# Side-chain replacements at an antibody interface with Gene 61 protein

The target is Gene 61 protein from a Mycobacterium phage.

Target sequence: MRRVLITGSRVWKDRTTVWDALADELHRSPYGLVVVHGGARGADDIADRWAWGMRQEGFNVTPELHRADWEWHGKKAGVLRNIEMVRAGADVCLAFPLGRSVGTRHCMREAQKAGIPVINFGDKP

Starting antibody Fv, numbered sequentially along each chain: VH: QVQLVQSGAEVKKPGASVKVSCKAFGYNSLIYAYHWVRQAPGQGLEWVGWIGLKRGRTNYAQKFQGRVTMTRDTSISTAYMELSRLRSDDTAVYYCARGRLFYFYLNIWGQGTMVTVSS VL: DIQMTQSPSSVSASVGDRVTIACRASESVDIFVNWYQQRPGKAPQLLIYAANKLHSGVPSRFSGSGSGTDFTLTINSLQPEDFATYYCQQGYGNRSTFGGGTKLEIK

The two are predicted to dock like this:
Amino acid sequence: MRRVLITGSRVWKDRTTVWDALADELHRSPYGLVVVHGGARGADDIADRWAWGMRQEGFNVTPELHRADWEWHGKKAGVLRNIEMVRAGADVCLAFPLGRSVGTRHCMREAQKAGIPVINFGDKP
Amino acid sequence: QVQLVQSGAEVKKPGASVKVSCKAFGYNSLIYAYHWVRQAPGQGLEWVGWIGLKRGRTNYAQKFQGRVTMTRDTSISTAYMELSRLRSDDTAVYYCARGRLFYFYLNIWGQGTMVTVSS
Amino acid sequence: DIQMTQSPSSVSASVGDRVTIACRASESVDIFVNWYQQRPGKAPQLLIYAANKLHSGVPSRFSGSGSGTDFTLTINSLQPEDFATYYCQQGYGNRSTFGGGTKLEIK
Repeated sequence: MRRVLITGSRVWKDRTTVWDALADELHRSPYGLVVVHGGARGADDIADRWAWGMRQEGFNVTPELHRADWEWHGKKAGVLRNIEMVRAGADVCLAFPLGRSVGTRHCMREAQKAGIPVINFGDKP
Repeated sequence: QVQLVQSGAEVKKPGASVKVSCKAFGYNSLIYAYHWVRQAPGQGLEWVGWIGLKRGRTNYAQKFQGRVTMTRDTSISTAYMELSRLRSDDTAVYYCARGRLFYFYLNIWGQGTMVTVSS
Repeated sequence: DIQMTQSPSSVSASVGDRVTIACRASESVDIFVNWYQQRPGKAPQLLIYAANKLHSGVPSRFSGSGSGTDFTLTINSLQPEDFATYYCQQGYGNRSTFGGGTKLEIK
């Protein structure tokens, strides 16, 4: 199964950009898709809802949620969650940064270090 | 790019049924839905319904519930619309068009099929 | 079904004019309004999707705006080839609907 890592702004609103990117990945993977995301608002939520909608239509699309544990890890929870997602592995990272998007850009850098191709659909550095 | 080619013009009497086909060339993805849109002479566009290719799930405009049936045969990349109990006000050009599931912008259209219903 | 009310039903304008066409949904359709151009005897062609996204190959003089219930299509610097009928369409619900159309006539 092809694994797609989603990272993006909590204020990302352009649903069609996220949906088109995911549909293209599903087209490349006739056996199914795993949508790996951090459960945040914005890009993550859009991707998660797409995955469930495709499941309702009978496609083999599985969301894989990696929530940050703010209670146990405090300020570092987001960074640790990003590292966890990258270590779980992905075939591609789809990124949706807006403005500074520190957490999103951190995830993009961790993906690059791990040899995961990153496609940036948002603001450039 | 993808092309949608529809079956030829039909002339029918009131009370009959018509089945229009729409064949896709250069396409084989199940992520799309096919829409049917009609246009009576001199009138605007009227959405009839859609069919999803993966499950064959359909949704019809309220006006057509009970009279329209949409099917597909994914092995030959073809969608069908059948309209029964035809009336003279069903005279229209019937278009098929393709869009992705969940947000239905229709970027690829067939050439249209004229259906004439006359006594 | 969600009703799409399009206005005006027709408009006459000169080459170079700015034309605005409005579309109102009977309930919120978020950003999922699309705009189509139809020339006489031809199938409709997509112009704008998701309220404000320009479809590939569409001239930049076309733009769209809106969210919720109120949407507009704007043509800046009208050209002779823009003589056509324009339709809005909501693609939000399980059952789509079109507006009644706006015929653009060039004087």

All structures and binding outcomes described here are computational predictions, not measurements.

## CDR-H3 and the surrounding loops

Round 1 replaces G with L at position 99 and Y with P at position 103 of VH, and V with L at position 33 of VL. The variant is predicted to bind less tightly than the starting design. Of these residues, only VH Y103 engages the target, lying against T16, W19 and D20 and hydrogen bonding to D20. Proline may distort the loop, but the variant has no reliable pose to confirm this.

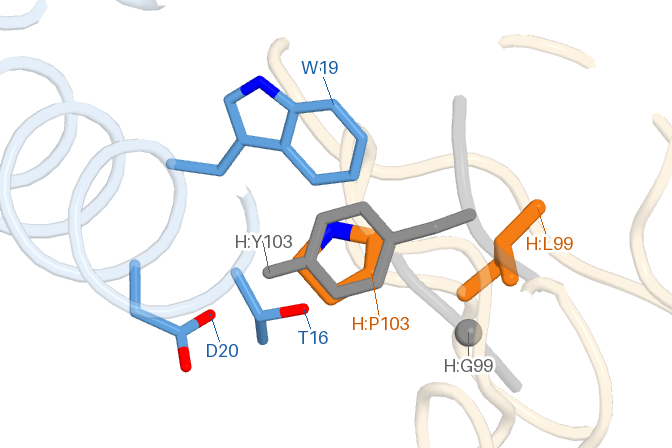
VH Y to P at position 103 and G to L at position 99, with old side chains gray, new ones orange, and target T16, W19 and D20 blue. Throughout, dashed lines are the polar contacts of just the one model drawn; the text counts only contacts that most of the models share.

Round 2 combines R to H at VH position 55 with K to Y at VL position 53. This variant is expected to bind far less avidly than the current lead, still the starting design. In the lead, VH R55 hydrogen bonds to the backbone of target Q56, while VL K53 forms a salt bridge with target D14 and a hydrogen bond with T17. Removing positive charge at both ends of the site is a plausible cause, though the new placement is uncertain.

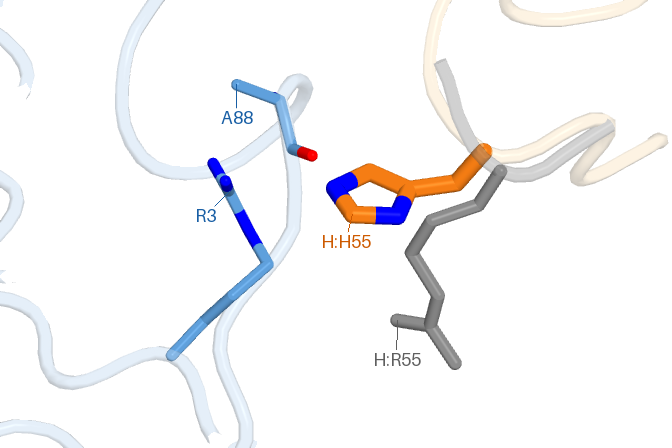
VH R to H at position 55, with target R3 and A88 and the old binder overlaid on the new pose.

Round 3 changes I to W at position 31 and R to T at position 55, both in VH. Predicted affinity falls relative to the current lead. VH I31 originally rests on target F59, and VH R55 runs along target Q56, E57 and G58. Threonine lacks arginine's reach and charge, but without a dependable model neither replacement can be singled out.

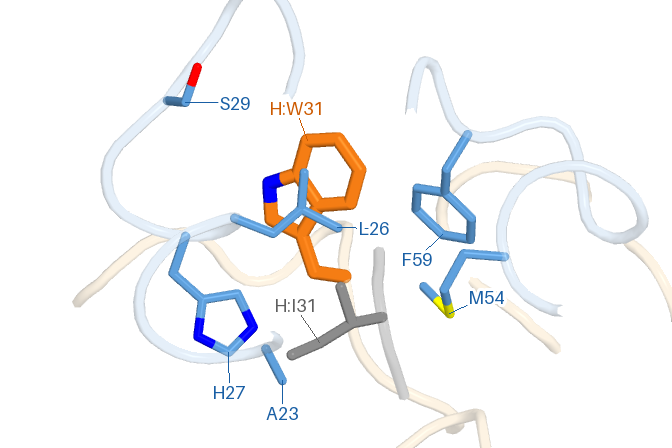
VH I to W at position 31, with target residues including L26, H27 and F59.

Round 4 pairs S to T at VH position 29 with K to N at VL position 53. Computed affinity is compromised. VH S29 has no lasting target contact, so suspicion falls on the neutral asparagine, which cannot reproduce the salt bridge to target D14. The variant's own contacts remain unresolved.

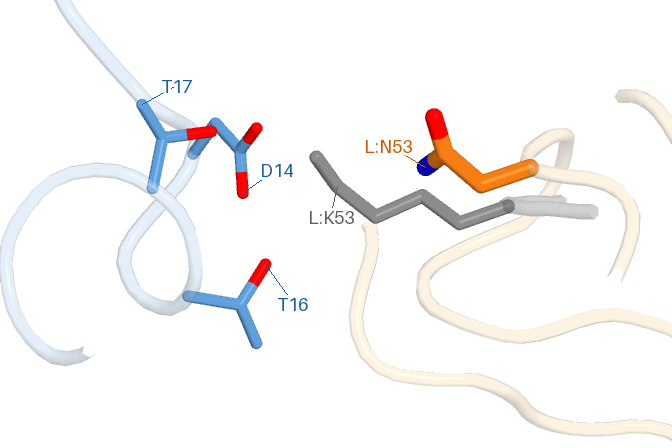
VL K to N at position 53, with target D14, T16 and T17.

Round 5 introduces R to N at position 55 and R to F at position 100 in VH, with A to L at VL position 50. The modelled complex is less tightly bound than that of the current lead. VH R100 forms salt bridges with target D20 and D24, an acidic helical surface that phenylalanine should suit poorly. VL A50 only grazes target T16, and the pose is too uncertain to show whether leucine fits.

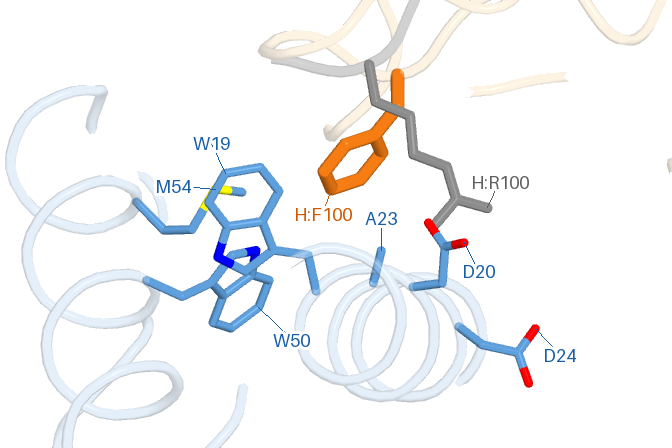
VH R to F at position 100, with target residues including D20, A23 and D24.

## The helical surface around target W19 and M54

Round 6 changes K to W at position 54 and F to S at position 102 in VH. The variant is expected to bind less avidly than the current lead. VH K54 lies against target G58 and F59, and VH F102 covers target G53, M54 and E57. No convincing pose emerges, but a small polar serine would presumably leave this largely nonpolar patch uncovered.

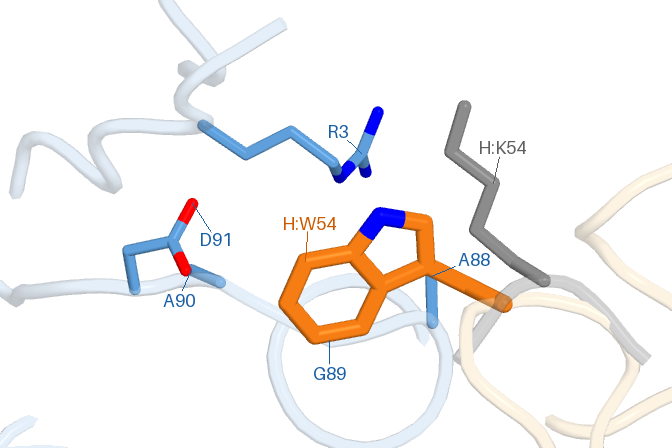
VH K to W at position 54, with target residues including R3, A88 and D91 and the old binder overlaid on the new pose.

Round 7 makes three VH replacements: L to I at position 30, R to Y at position 57 and F to H at position 102. Predicted affinity falls sharply. In the current lead, VH L30 touches target F59 and VH R57 pairs with target E57. Tyrosine forfeits that charge pairing, and histidine makes position 102 more polar. Either could matter, although the variant cannot be placed reliably.

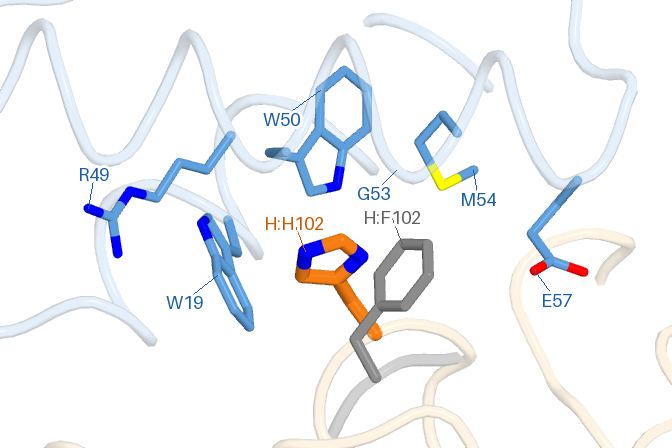
VH F to H at position 102, with target residues including W19, W50 and M54.

Round 8 changes F to L at position 102 and Y to T at position 103 in VH. Predicted affinity improves, and the variant becomes the current lead. VH L102 keeps target G53 and M54, leaves E57 and reaches W19 and W50. VH T103 merely brushes target W19, while VH Y105 takes over hydrogen bonding to target D20 and VH W50 meets target E57. Together, the smaller side chains may let the loop settle against the target's tryptophans.

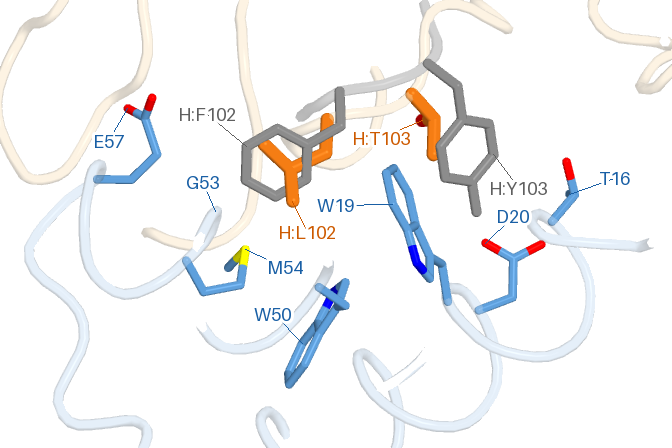
VH F to L at position 102 and Y to T at position 103, with target residues including W19, D20, W50 and M54.

## Polar contacts with target D14, D20 and E57

Round 9 introduces I to M at position 31, R to S at position 55 and T to R at position 103, all in VH. The predicted complex is probably less tightly bound than that of the current lead. VH M31 adds contact with target H27 and M54, VH S55 hydrogen bonds to target E57, and VH R103 forms a salt bridge with target D20. Losses may outweigh these gains: VH Y27 leaves target H27, and VH positions 55 and 100 lose their hydrogen bonds to the target backbone at Q56 and D20.

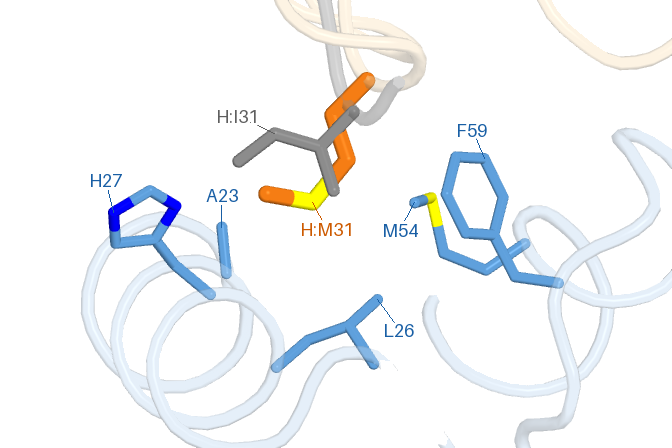
VH I to M at position 31, with target residues including L26, H27, M54 and F59.

Round 10 combines G to A at VH position 52 with K to H at position 53 and Y to Q at position 92 in VL. The variant is predicted to bind less avidly than the current lead. VL H53 hydrogen bonds to target D14 but gives up the salt bridge and the bond to T17, while the other replaced positions remain marginal. VH W50 and R57 also lose packing against target E57, so both regions may contribute.

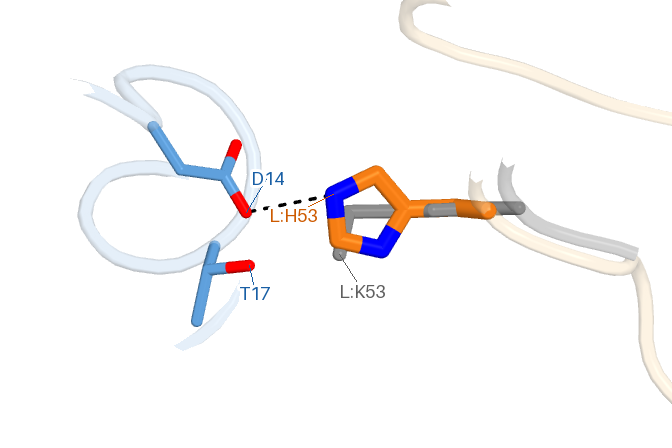
VL K to H at position 53, with target D14 and T17.

Round 11 changes T to N at VH position 103 and I to N at VL position 31. Computed affinity stays level, and the current lead is retained. VH N103 gains hydrogen bonds to target D20 and the T16 backbone, but VL N31 largely withdraws from target D14 and VH L101 leaves target F59. These effects may cancel, especially as new hydrogen bonds often just replace bonds to water.

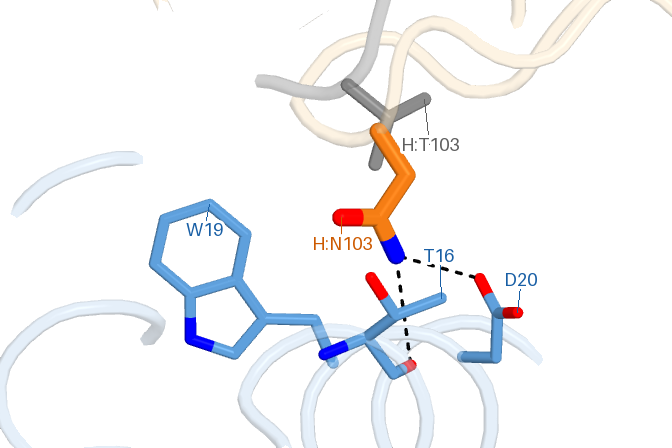
VH T to N at position 103, with target T16, W19 and D20.

## Aromatic contacts at target H27, W50 and F59

Round 12 changes Y to K at position 27, W to K at position 50 and L to R at position 102 in VH. Predicted affinity is essentially unaltered, so the current lead stands. The lysines abandon target H27 and E57. VH R102 still lies against target W19, W50 and G53 and hydrogen bonds to the W50 backbone, suggesting that its long side chain can stand in for leucine. The contacts do not fully explain why the losses cost so little.

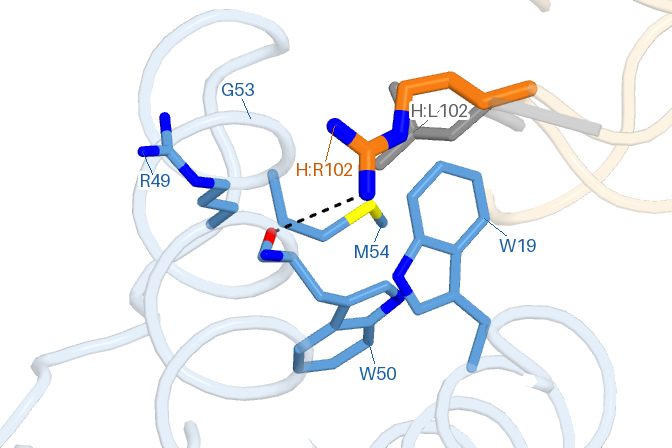
VH L to R at position 102, with target residues including W19, W50 and G53.

Round 13 pairs I to F at position 31 with R to H at position 57 in VH. The complex is predicted to hold less tightly than that of the current lead. VH F31 reaches target H27, while VH Y27 loses that residue and VH L30 leaves target F59. VH H57 offers target E57 a hydrogen bond in place of a salt bridge, plausibly a poorer match for a carboxylate.

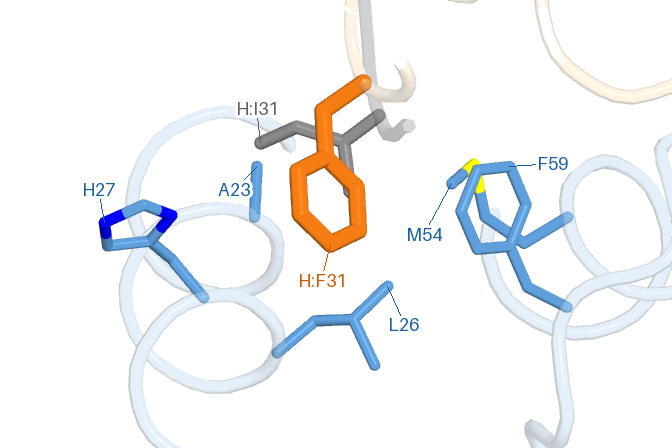
VH I to F at position 31, with target residues including L26, H27 and F59.

Round 14 introduces L to V at position 30, I to W at position 31 and L to M at position 102 in VH. The variant is expected to bind about as well as the current lead and is not carried forward. VH V30 and W31 keep target F59, with W31 trading target L26 for H27, and VH M102 reproduces leucine's contacts. These nonpolar surfaces appear to tolerate several shapes.

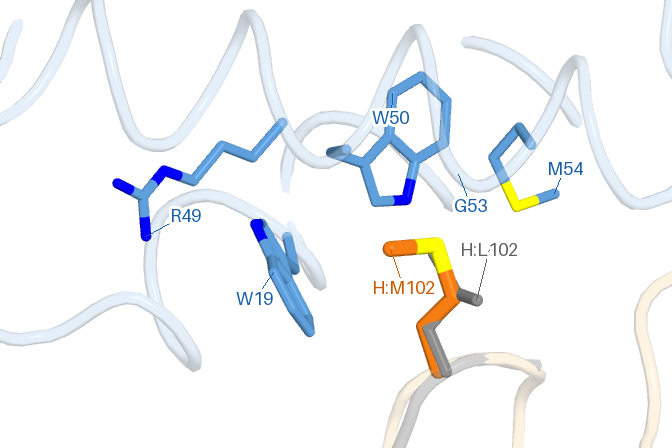
VH L to M at position 102, with target residues including W19, W50, G53 and M54.

## CDR-L1 and the edges of the site

Round 15 combines I to A at position 31 and R to K at position 55 in VH with F to D at VL position 32. Predicted affinity rises greatly, making this the current lead. VL D32 forms a salt bridge with target R15, against which phenylalanine only rested. VH A31 keeps target F59 but releases L26, and VH K55 lies along target E57 and G58 without arginine's bond to Q56. The new charge pair is an attractive explanation, but no variant isolates it.

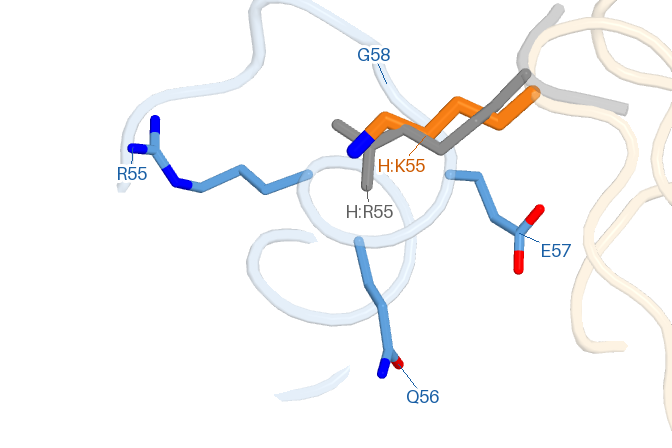
VH R to K at position 55, with target R55, Q56, E57 and G58.

Round 16 changes T to S at VH position 103, with I to Y at position 31 and G to S at position 93 in VL. Computed affinity improves, and all three replacements enter the current lead. VL Y31 extends contact from target D14 to K13, whereas VH S103 still only skims target W19 and D20, and VL position 93 remains without steady contact. The broad ring lying along the target loop may supply the gain, though the serines could act indirectly.

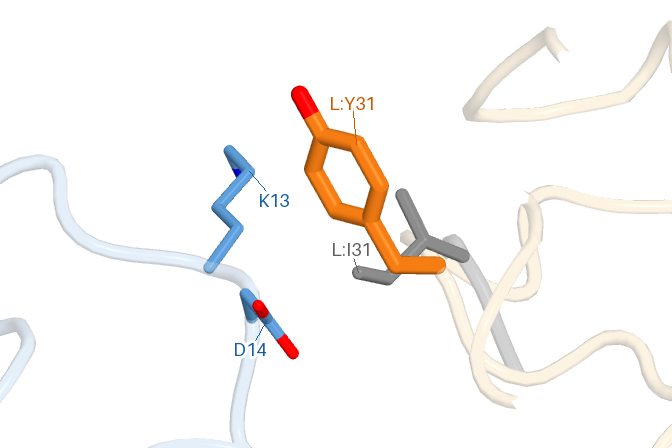
VL I to Y at position 31, with target K13 and D14.

## The interface as a whole

The best design carries the replacements of rounds 8, 15 and 16 and is predicted to bind far more tightly than the starting Fv.

Final sequence: VH: QVQLVQSGAEVKKPGASVKVSCKAFGYNSLAYAYHWVRQAPGQGLEWVGWIGLKKGRTNYAQKFQGRVTMTRDTSISTAYMELSRLRSDDTAVYYCARGRLLSFYLNIWGQGTMVTVSS VL: DIQMTQSPSSVSASVGDRVTIACRASESVDYDVNWYQQRPGKAPQLLIYAANKLHSGVPSRFSGSGSGTDFTLTINSLQPEDFATYYCQQGYSNRSTFGGGTKLEIK

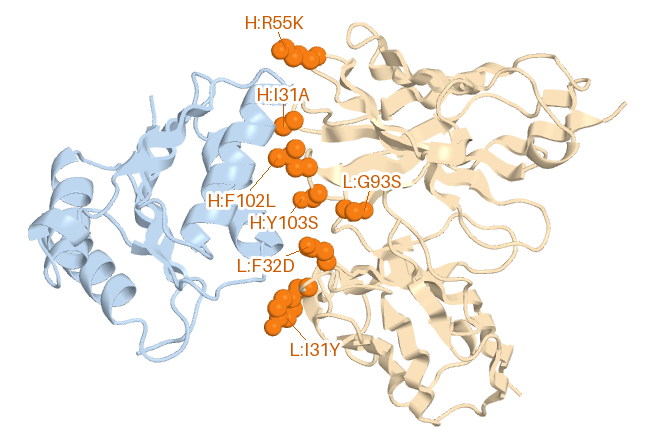
The final complex, with the target pale blue, the binder pale orange and side chains that differ from the start as orange spheres.

The predictions favor a nonpolar center flanked by complementary charges. VH L101 covers target M54 and F59, while leucine or methionine suits VH position 102 against target W19, W50, G53 and M54. A small polar residue is favored at VH position 103, with VH Y105 bonding to target D20. Alanine suffices at VH position 31, where added bulk shows no benefit.

Around this center, the favored pairings are VH R100 with target D20 and D24, VH R57 with target E57, VL K53 with target D14, and VL D32 with target R15. Lysines at VH positions 54 and 55 and tyrosine at VL position 31 line the target's loops. The predictions argue against removing positive charge from these sites, against serine or histidine at VH position 102, and against proline at VH position 103. Because every round changes several residues, each preference remains an inference.